# A nanobody against AP complex subunit sigma

A loop cysteine lay at the centre of the site on AP complex subunit sigma, between a polar stretch of loop and a helix bearing leucine, aspartate and phenylalanine. The binder was a 114-residue nanobody, numbered sequentially rather than by an antibody scheme. All structures and changes in binding were computed, and none was checked by measurement.

Target: MLKFILLVNKQGQTRLAQYYEHPEHDRVSVERDIIRKCLAREDNQCSFLEYKNFKLVYRRYASLYFIVGVDHTENELAILELIHNIVETYDKYFDKVCELDIMFNLDKAYMILEEMVMNGRIVEMNQNRILLPIRVMDQATQ

Starting design: QVQLVESGGGLVQAEGSLRLSCLVSGDIFSYGKLGWYRQAPGKQREFVARIYDEDDIYYADSVRGRFTISKDNSKKTLYLQMGSLQPEDTAVYYCRLYYYPRYWGQGTQVTVSS

This is the structural model for those sequences.
């Protein structure tokens, strides 16, 4: 199962944090350490990292790092595919996503993730089905 | 309070070059997502280029390879270097700030003669 999804800028600042498990005692310290370890790695290094009792899968896309924490039951390659699909879905909605799009549309960024992942499980990967309820909501609030 | 002031438009012959500038007043330029749009008579406003930082630069297919977007944080200025201009590039060019607030400049006219 997924434990969390983090969107972090190139300076290590968290722009979105979605947790699917109750946070550990010192979430701020653990999150900071995770971000530091992922951002310190070179582009040619493996996108997988063991961290304490779980796994990290991460990718950089333009101005953002996507960092996913998962338990040992998850397939890392499936999580890389999830990250790619999150990026493509955000690109489709925001027209090439950058960190400011997340900051100023945090509600929409969370809604997209909630269509894709529920209670730490991937429930939808079809970008058109993911975006349909969000676009219907955008039309209704115009 | 934010203001966007475009300059550098004018009349130029086909195959010519022109550099557009957009001066951004306010505290947000260094972190801003900025872009250029254009509107020809009788057409809808269309995307030309946008920039957030060196990793987030995008162009419309019709201008890729001919136009270069850049920004100078010290001068708080967005640029559009336009080369190999054609009559089809004739339009009013608008600077856009995407956030805080979402804002358009007044526009600058570019006319490319045959």
């Amino acid at each position: 199962m997924l434990k969390f999804i983090l969107l972090v800028n190139k300076q290590g600042q968290t722009r979105l944090a979605q947790y699917y498990e109750h946070p550990e005692h010192d979430r701020v310290s653990v999150e900071r350490d995770i971000i530091r370890k992922c951002l310190a790695r070179e582009d040619n290094q493996c996108s997988f990292l063991e961290y304490k009792n779980f796994k990290l899968v991460y990718r950089r896309y333009a101005s953002l790092y996507f960092i996913v924490g998962v338990d040992h039951t998850e397939n890392e390659l499936a999580i890389l595919e999830l990250i790619h699909n999150i990026v493509e879905t955000y690109d489709k909605y925001f027209d090439k996503v950058c960190e400011l799009d997340i900051m100023f549309n945090l509600d929409k960024a969370y809604m997209i993730l909630e269509e894709m992942v529920m209670n730490g499980r991937i429930v939808e990967m079809n970008q058109n089905r993911i975006l349909l309820p969000i676009r219907v909501m955008d039309q209704a609030t115009q | 309070q934010v203001q966007l002031v475009e300059s550098g438009g004018g009349l130029v012959q086909a195959e010519g070059s022109l550099r557009l500038s957009c001066l951004v007043s306010g505290d947000i330029f260094s972190y801003g997502k900025l872009g250029w749009y254009r509107q020809a008579p009788g057409k809808q406003r269309e995307f030309v280029a946008r920039i957030y930082d060196e990793d987030d630069i995008y162009y419309a297919d019709s201008v890729r390879g001919r136009f270069t977007i850049s920004k100078d944080n010290s001068k708080k200025t967005l640029y559009l270097q336009m080369g190999s201009l054609q009559p089809e590039d004739t339009a009013v060019y608008y600077c856009r700030l995407y956030y805080y607030p979402r804002y358009w400049g007044q526009g600058t006219q570019v006319t490319v003669s045959s």

Each round altered the working design, the best binder so far, and was compared with it. All swaps were in the binder.

## Around target Leu100

Round 1 changed tyrosine 31 to isoleucine in CDR1, where the ring had grazed target Leu100. The binder was predicted to hold the target about as tightly, and the swap was not kept. Ile31 made no lasting contact, suggesting that the ring had contributed little.

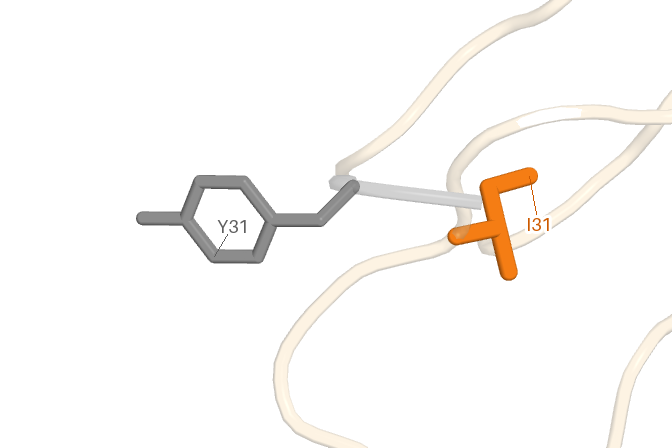
Tyrosine 31 to isoleucine, with the old side chain gray and the new one orange; target residues, blue in the close-ups, are too distant to appear here. The close-ups each come from a single predicted structure, whose polar contacts are dashed; some don't hold up in repeat predictions, and the text doesn't count them.

Round 2 combined glycine 32 to lysine with tyrosine 52 to glutamine. Gly32 had brushed target Leu100, while Tyr52 in CDR2 had packed against target Ser63, Cys98, Glu99 and Leu100 and hydrogen-bonded to Glu99. Predicted affinity sank, and both swaps were dropped. No reliable pose emerged, and neither swap could be singled out as the cause.

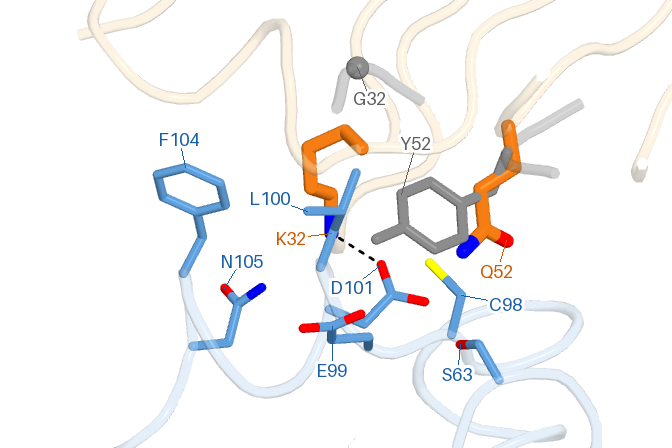
Glycine 32 to lysine and tyrosine 52 to glutamine, with target Ser63, Cys98 to Asp101, Phe104 and Asn105.

Round 3 changed tyrosine 52 to alanine, removing the same ring on its own. The variant was expected to bind less avidly and was set aside. Its pose was uncertain, and a methyl group was probably too small to cover the surface around target Cys98.

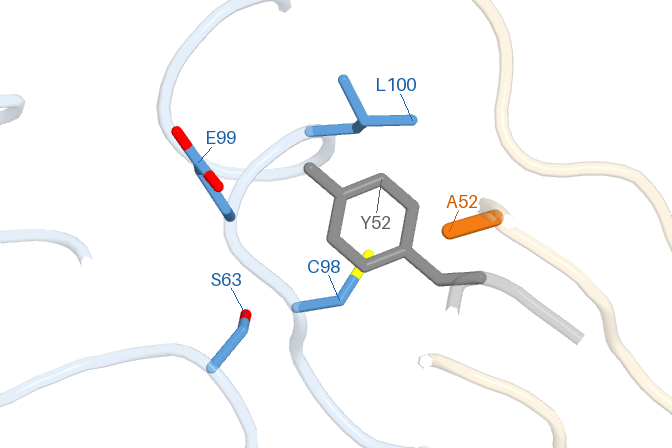
Tyrosine 52 to alanine, with target Ser63, Cys98, Glu99 and Leu100.

## The flanks of the site

Round 4 changed tyrosine 99 to serine in CDR3. The tyrosine had rested on target Leu100, Asp101 and Phe104, with hydrogen bonds to Asp101 and Asn105. The modelled interface was poorer, so Tyr99 stayed. The variant could not be placed with confidence; serine retained a hydroxyl but presumably lacked the ring's reach and packing surface.

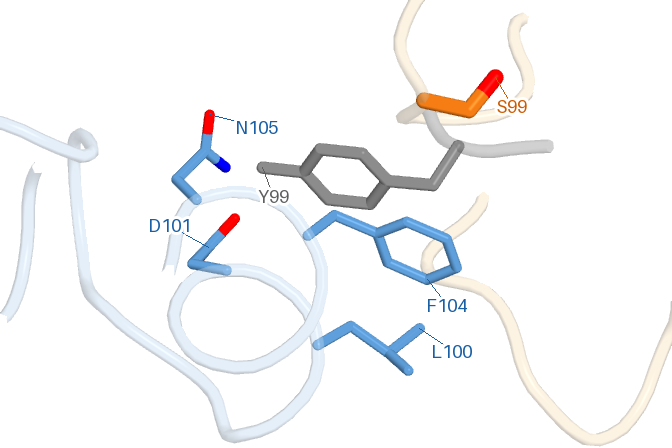
Tyrosine 99 to serine, laid onto the earlier pose, with target Leu100, Asp101, Phe104 and Asn105.

Round 5 changed aspartate 53 to serine, at a CDR2 position that had formed a salt bridge with target Lys10. The binder was predicted to bind less tightly, and the swap was rejected. No dependable pose was found, consistent with the charge pair helping to hold the starting arrangement.

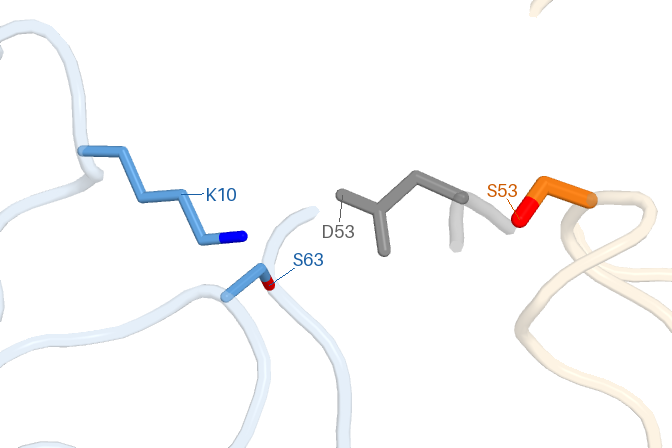
Aspartate 53 to serine, with target Lys10 and Ser63.

Round 6 changed isoleucine 28 to threonine, at a CDR1 position without steady target contact. Computed affinity rose, and the variant became the working design. Thr28 also stayed clear of the target, so the contacts did not explain the gain.

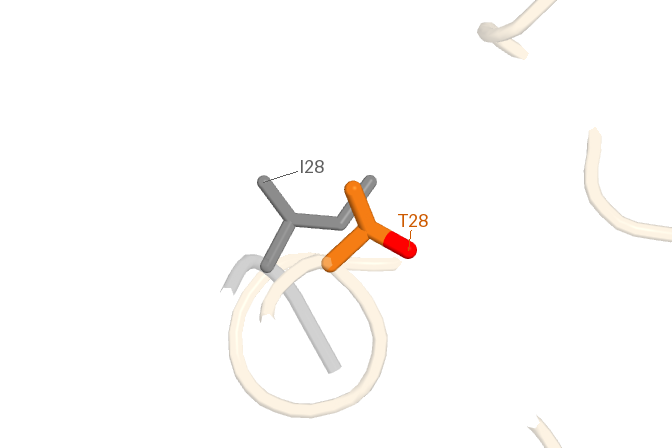
Isoleucine 28 to threonine, with no target residue near enough to draw.

## CDR2 over target Cys98

Round 7 paired tyrosine 52 to valine with tyrosine 58 to glycine. The first ring had covered target Ser63 and Cys98 to Leu100, and the second had leaned on target Lys96. The variant was expected to bind more avidly, and both swaps were carried forward.

Val52 packed on Cys98 alone, Gly58 hardly reached Lys96, and the pose shifted. Binder Lys33 gained hydrogen bonds to the backbone of target Phe94 and Asp95, plus packing on Asp101. Binder Arg50 lost its salt bridge and hydrogen bond to Asp95, and binder Asp53 lost its bridge to Lys10. Removing two bulky rings may have allowed a better seating, although the credit could not be divided between the swaps.

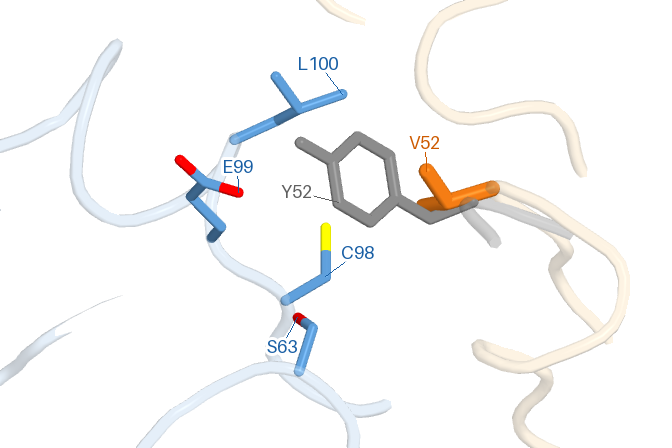
Tyrosine 52 to valine, with target Ser63, Cys98, Glu99 and Leu100.

## CDR3 on the helix

Round 8 changed tyrosine 100 to arginine. This tyrosine had initially packed on target Phe104 but no longer touched the target steadily. The modelled interface improved, and the swap joined the working design. Arg100 packed on Phe104, perhaps because its long, flexible side chain could reach the ring from the shifted pose and offer it a positive charge.

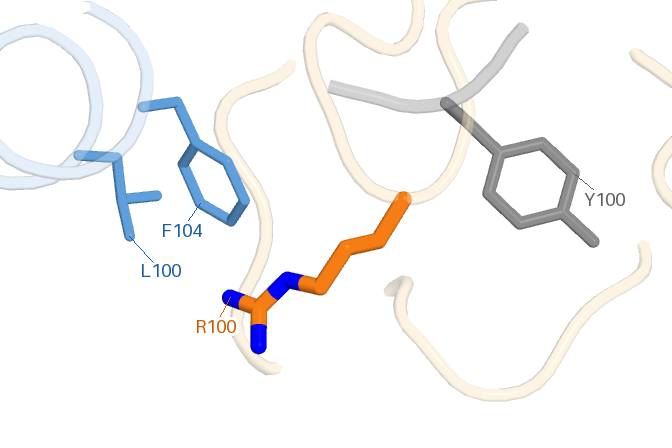
Tyrosine 100 to arginine, with target Leu100 and Phe104.

Round 9 changed tyrosine 99 to arginine, replacing the ring that still lay on target Leu100, Asp101 and Phe104 and bonded to Asp101 and Asn105. Predicted binding became far weaker, and the swap was discarded. No trustworthy pose remained. Together with the serine result, this suggested that neither a hydroxyl nor a charge complementary to Asp101 could replace tyrosine's combination of flat packing and hydrogen bonding.

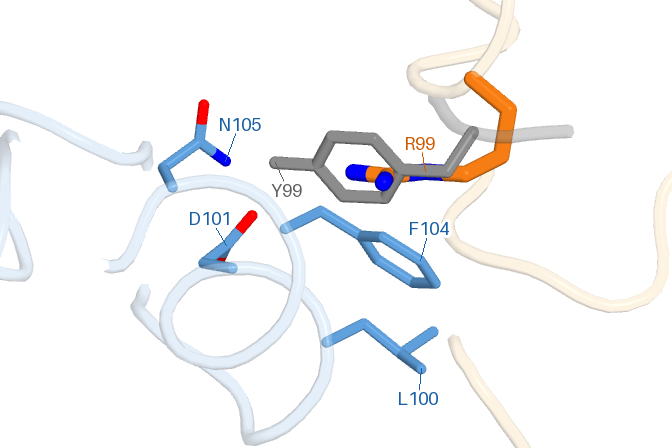
Tyrosine 99 to arginine, with target Leu100, Asp101, Phe104 and Asn105.

## Polar contacts with the target loops

Round 10 changed aspartate 56 to alanine in CDR2, where the aspartate had hydrogen-bonded to target Ser63. Computed affinity fell sharply, and Asp56 was retained. The variant had no well-defined pose, possibly because alanine could not accept the bond that secured this edge.

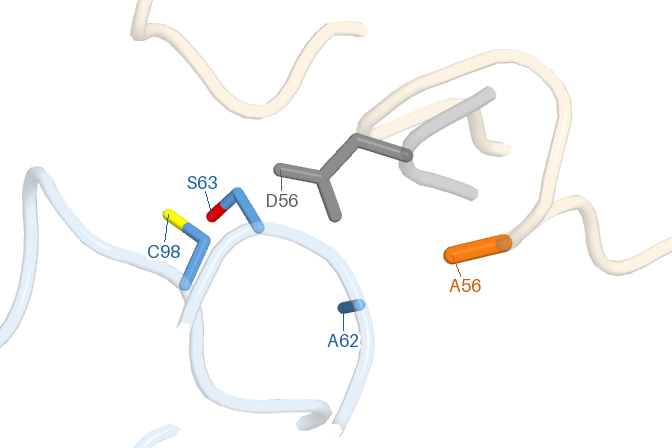
Aspartate 56 to alanine, with target Ala62, Ser63 and Cys98.

Round 11 changed lysine 33 to threonine in CDR1. The lysine had bonded to the backbone of target Phe94 and Asp95, packed on Cys98 and Asp101, and formed a salt bridge with Asp101. The variant was expected to bind much less avidly and was dropped. Its placement was uncertain; a short, neutral threonine probably could neither reach the backbone carbonyls nor balance the aspartate.

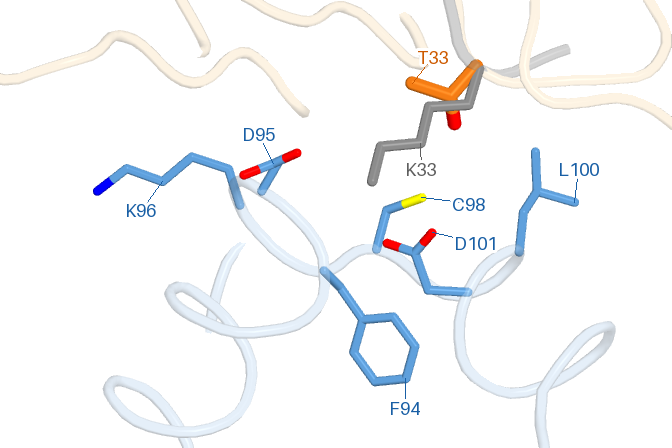
Lysine 33 to threonine, laid onto the earlier pose, with target Phe94 to Lys96, Cys98, Leu100 and Asp101.

Round 12 changed arginine 50 to isoleucine in CDR2. By then the arginine packed on target Lys96 and bonded to the backbone of Lys96 and Val97. The modelled interface was much poorer, so Arg50 stayed. No convincing pose was obtained, plausibly because isoleucine's side chain had no hydrogen-bond donor for that backbone.

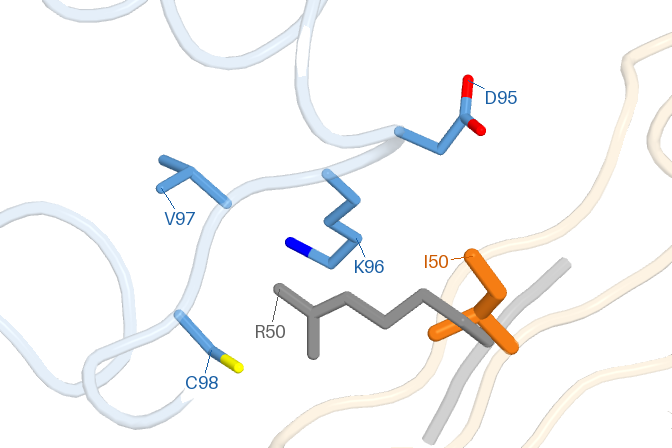
Arginine 50 to isoleucine, with target Asp95, Lys96, Val97 and Cys98.

## CDR1 and the target Asp95 loop

Round 13 changed tyrosine 31 to aspartate, at the position that skimmed target Leu100. The binder was predicted to bind more tightly and became the working design. Asp31 made the same marginal contact, leaving the gain unexplained by the interface.

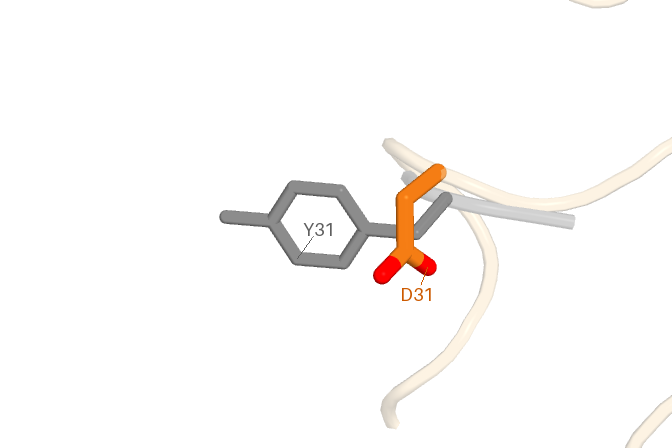
Tyrosine 31 to aspartate, with no target residue near enough to draw.

Round 14 changed aspartate 31 to isoleucine, again at that light contact with target Leu100. Computed affinity declined, and Asp31 was kept. Ile31 also only brushed Leu100. Since isoleucine and tyrosine had fared alike, this peripheral position may have preferred a small charged group to a hydrophobic one.

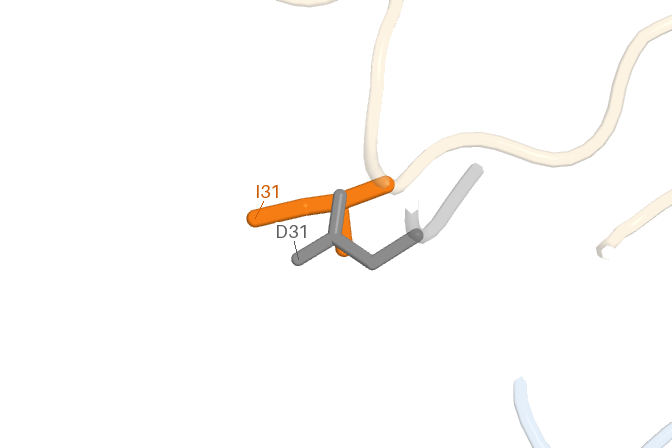
Aspartate 31 to isoleucine, with no target residue close enough to show.

Round 15 changed lysine 33 to phenylalanine, replacing the partner of target Asp101, Cys98 and the Phe94 and Asp95 backbone. The variant was expected to bind far less avidly and was rejected. As with threonine, no reliable pose emerged, implying that bulk could not substitute for the charged amine.

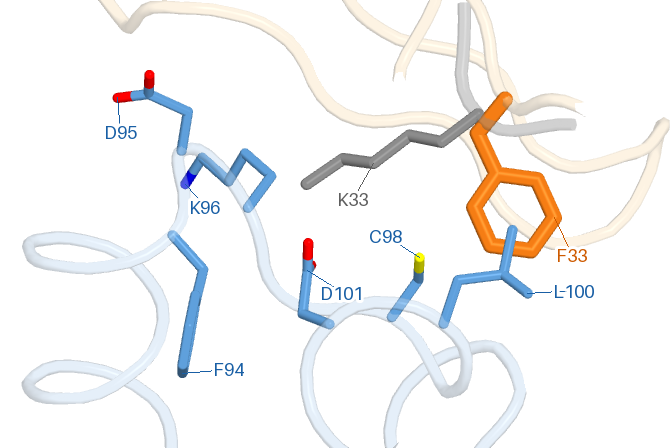
Lysine 33 to phenylalanine, laid onto the earlier pose, with target Phe94 to Lys96, Cys98, Leu100 and Asp101.

Round 16 combined valine 52 to tyrosine with tyrosine 98 to leucine in CDR3. Val52 had packed on target Cys98, and Tyr98 had grazed target Asp95. The modelled interface was far worse, and neither swap was kept.

The pose moved: Tyr52 now bonded to Asp95 and packed on Asp95 and Lys96, while Leu98 had no steady contact. Binder Asp56 gained a salt bridge to target Lys96, and the binder's Tyr99 backbone bonded to target Asn105, but framework residues Tyr37 and Phe47 lost their hold on Asp95. The restored ring may have disturbed the seating, though the leucine could also have been responsible.

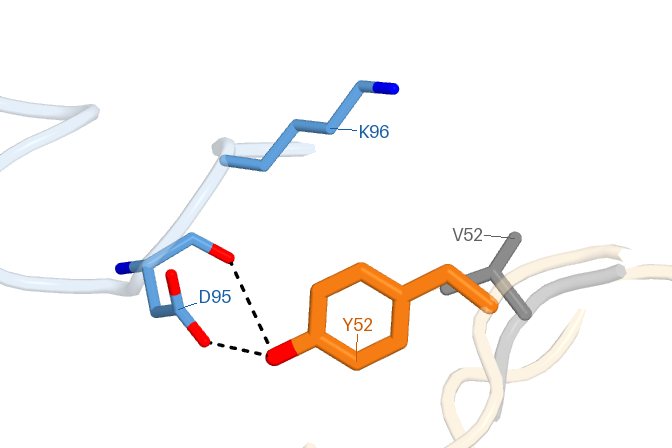
Valine 52 to tyrosine, with the old binder laid onto the new pose, beside target Asp95 and Lys96.

## The interface as a whole

The best design came from round 13 and carried Thr28, Asp31, Val52, Gly58 and Arg100. It was predicted to bind far better than the start, with a confidently modelled interface.

Final design: QVQLVESGGGLVQAEGSLRLSCLVSGDTFSDGKLGWYRQAPGKQREFVARIVDEDDIGYADSVRGRFTISKDNSKKTLYLQMGSLQPEDTAVYYCRLYYRPRYWGQGTQVTVSS

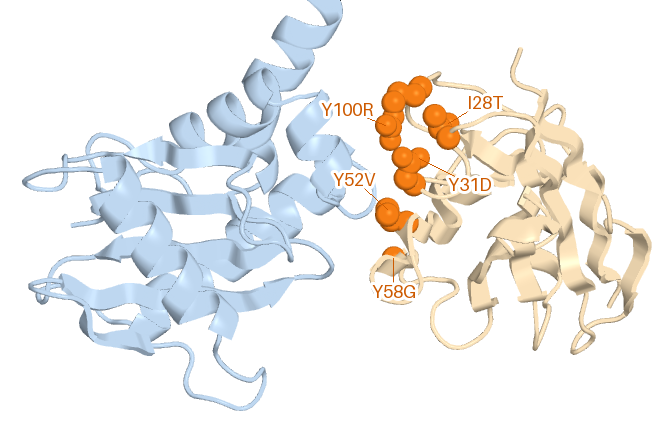
The final complex, with the target pale blue, the binder pale orange and the changed side chains as orange spheres.

The predictions favored long, positive hydrogen-bond donors at binder positions 33 and 50: lysine for target Asp101 and the Phe94 and Asp95 backbone, and arginine for the Lys96 and Val97 backbone. They also favored Tyr99 against the helix, Arg100 on target Phe104, and an acceptor, Asp56, for target Ser63. Compact Val52 suited target Cys98 when paired with Gly58, and Thr28 and Asp31 were preferred at the periphery. Framework Tyr37 and Phe47 met the target's Asp95 loop but were never varied.

The predictions disfavored uncharged replacements at 33, 50 and 56, loss of the ring at 99, and restoring Tyr52 together with Leu98.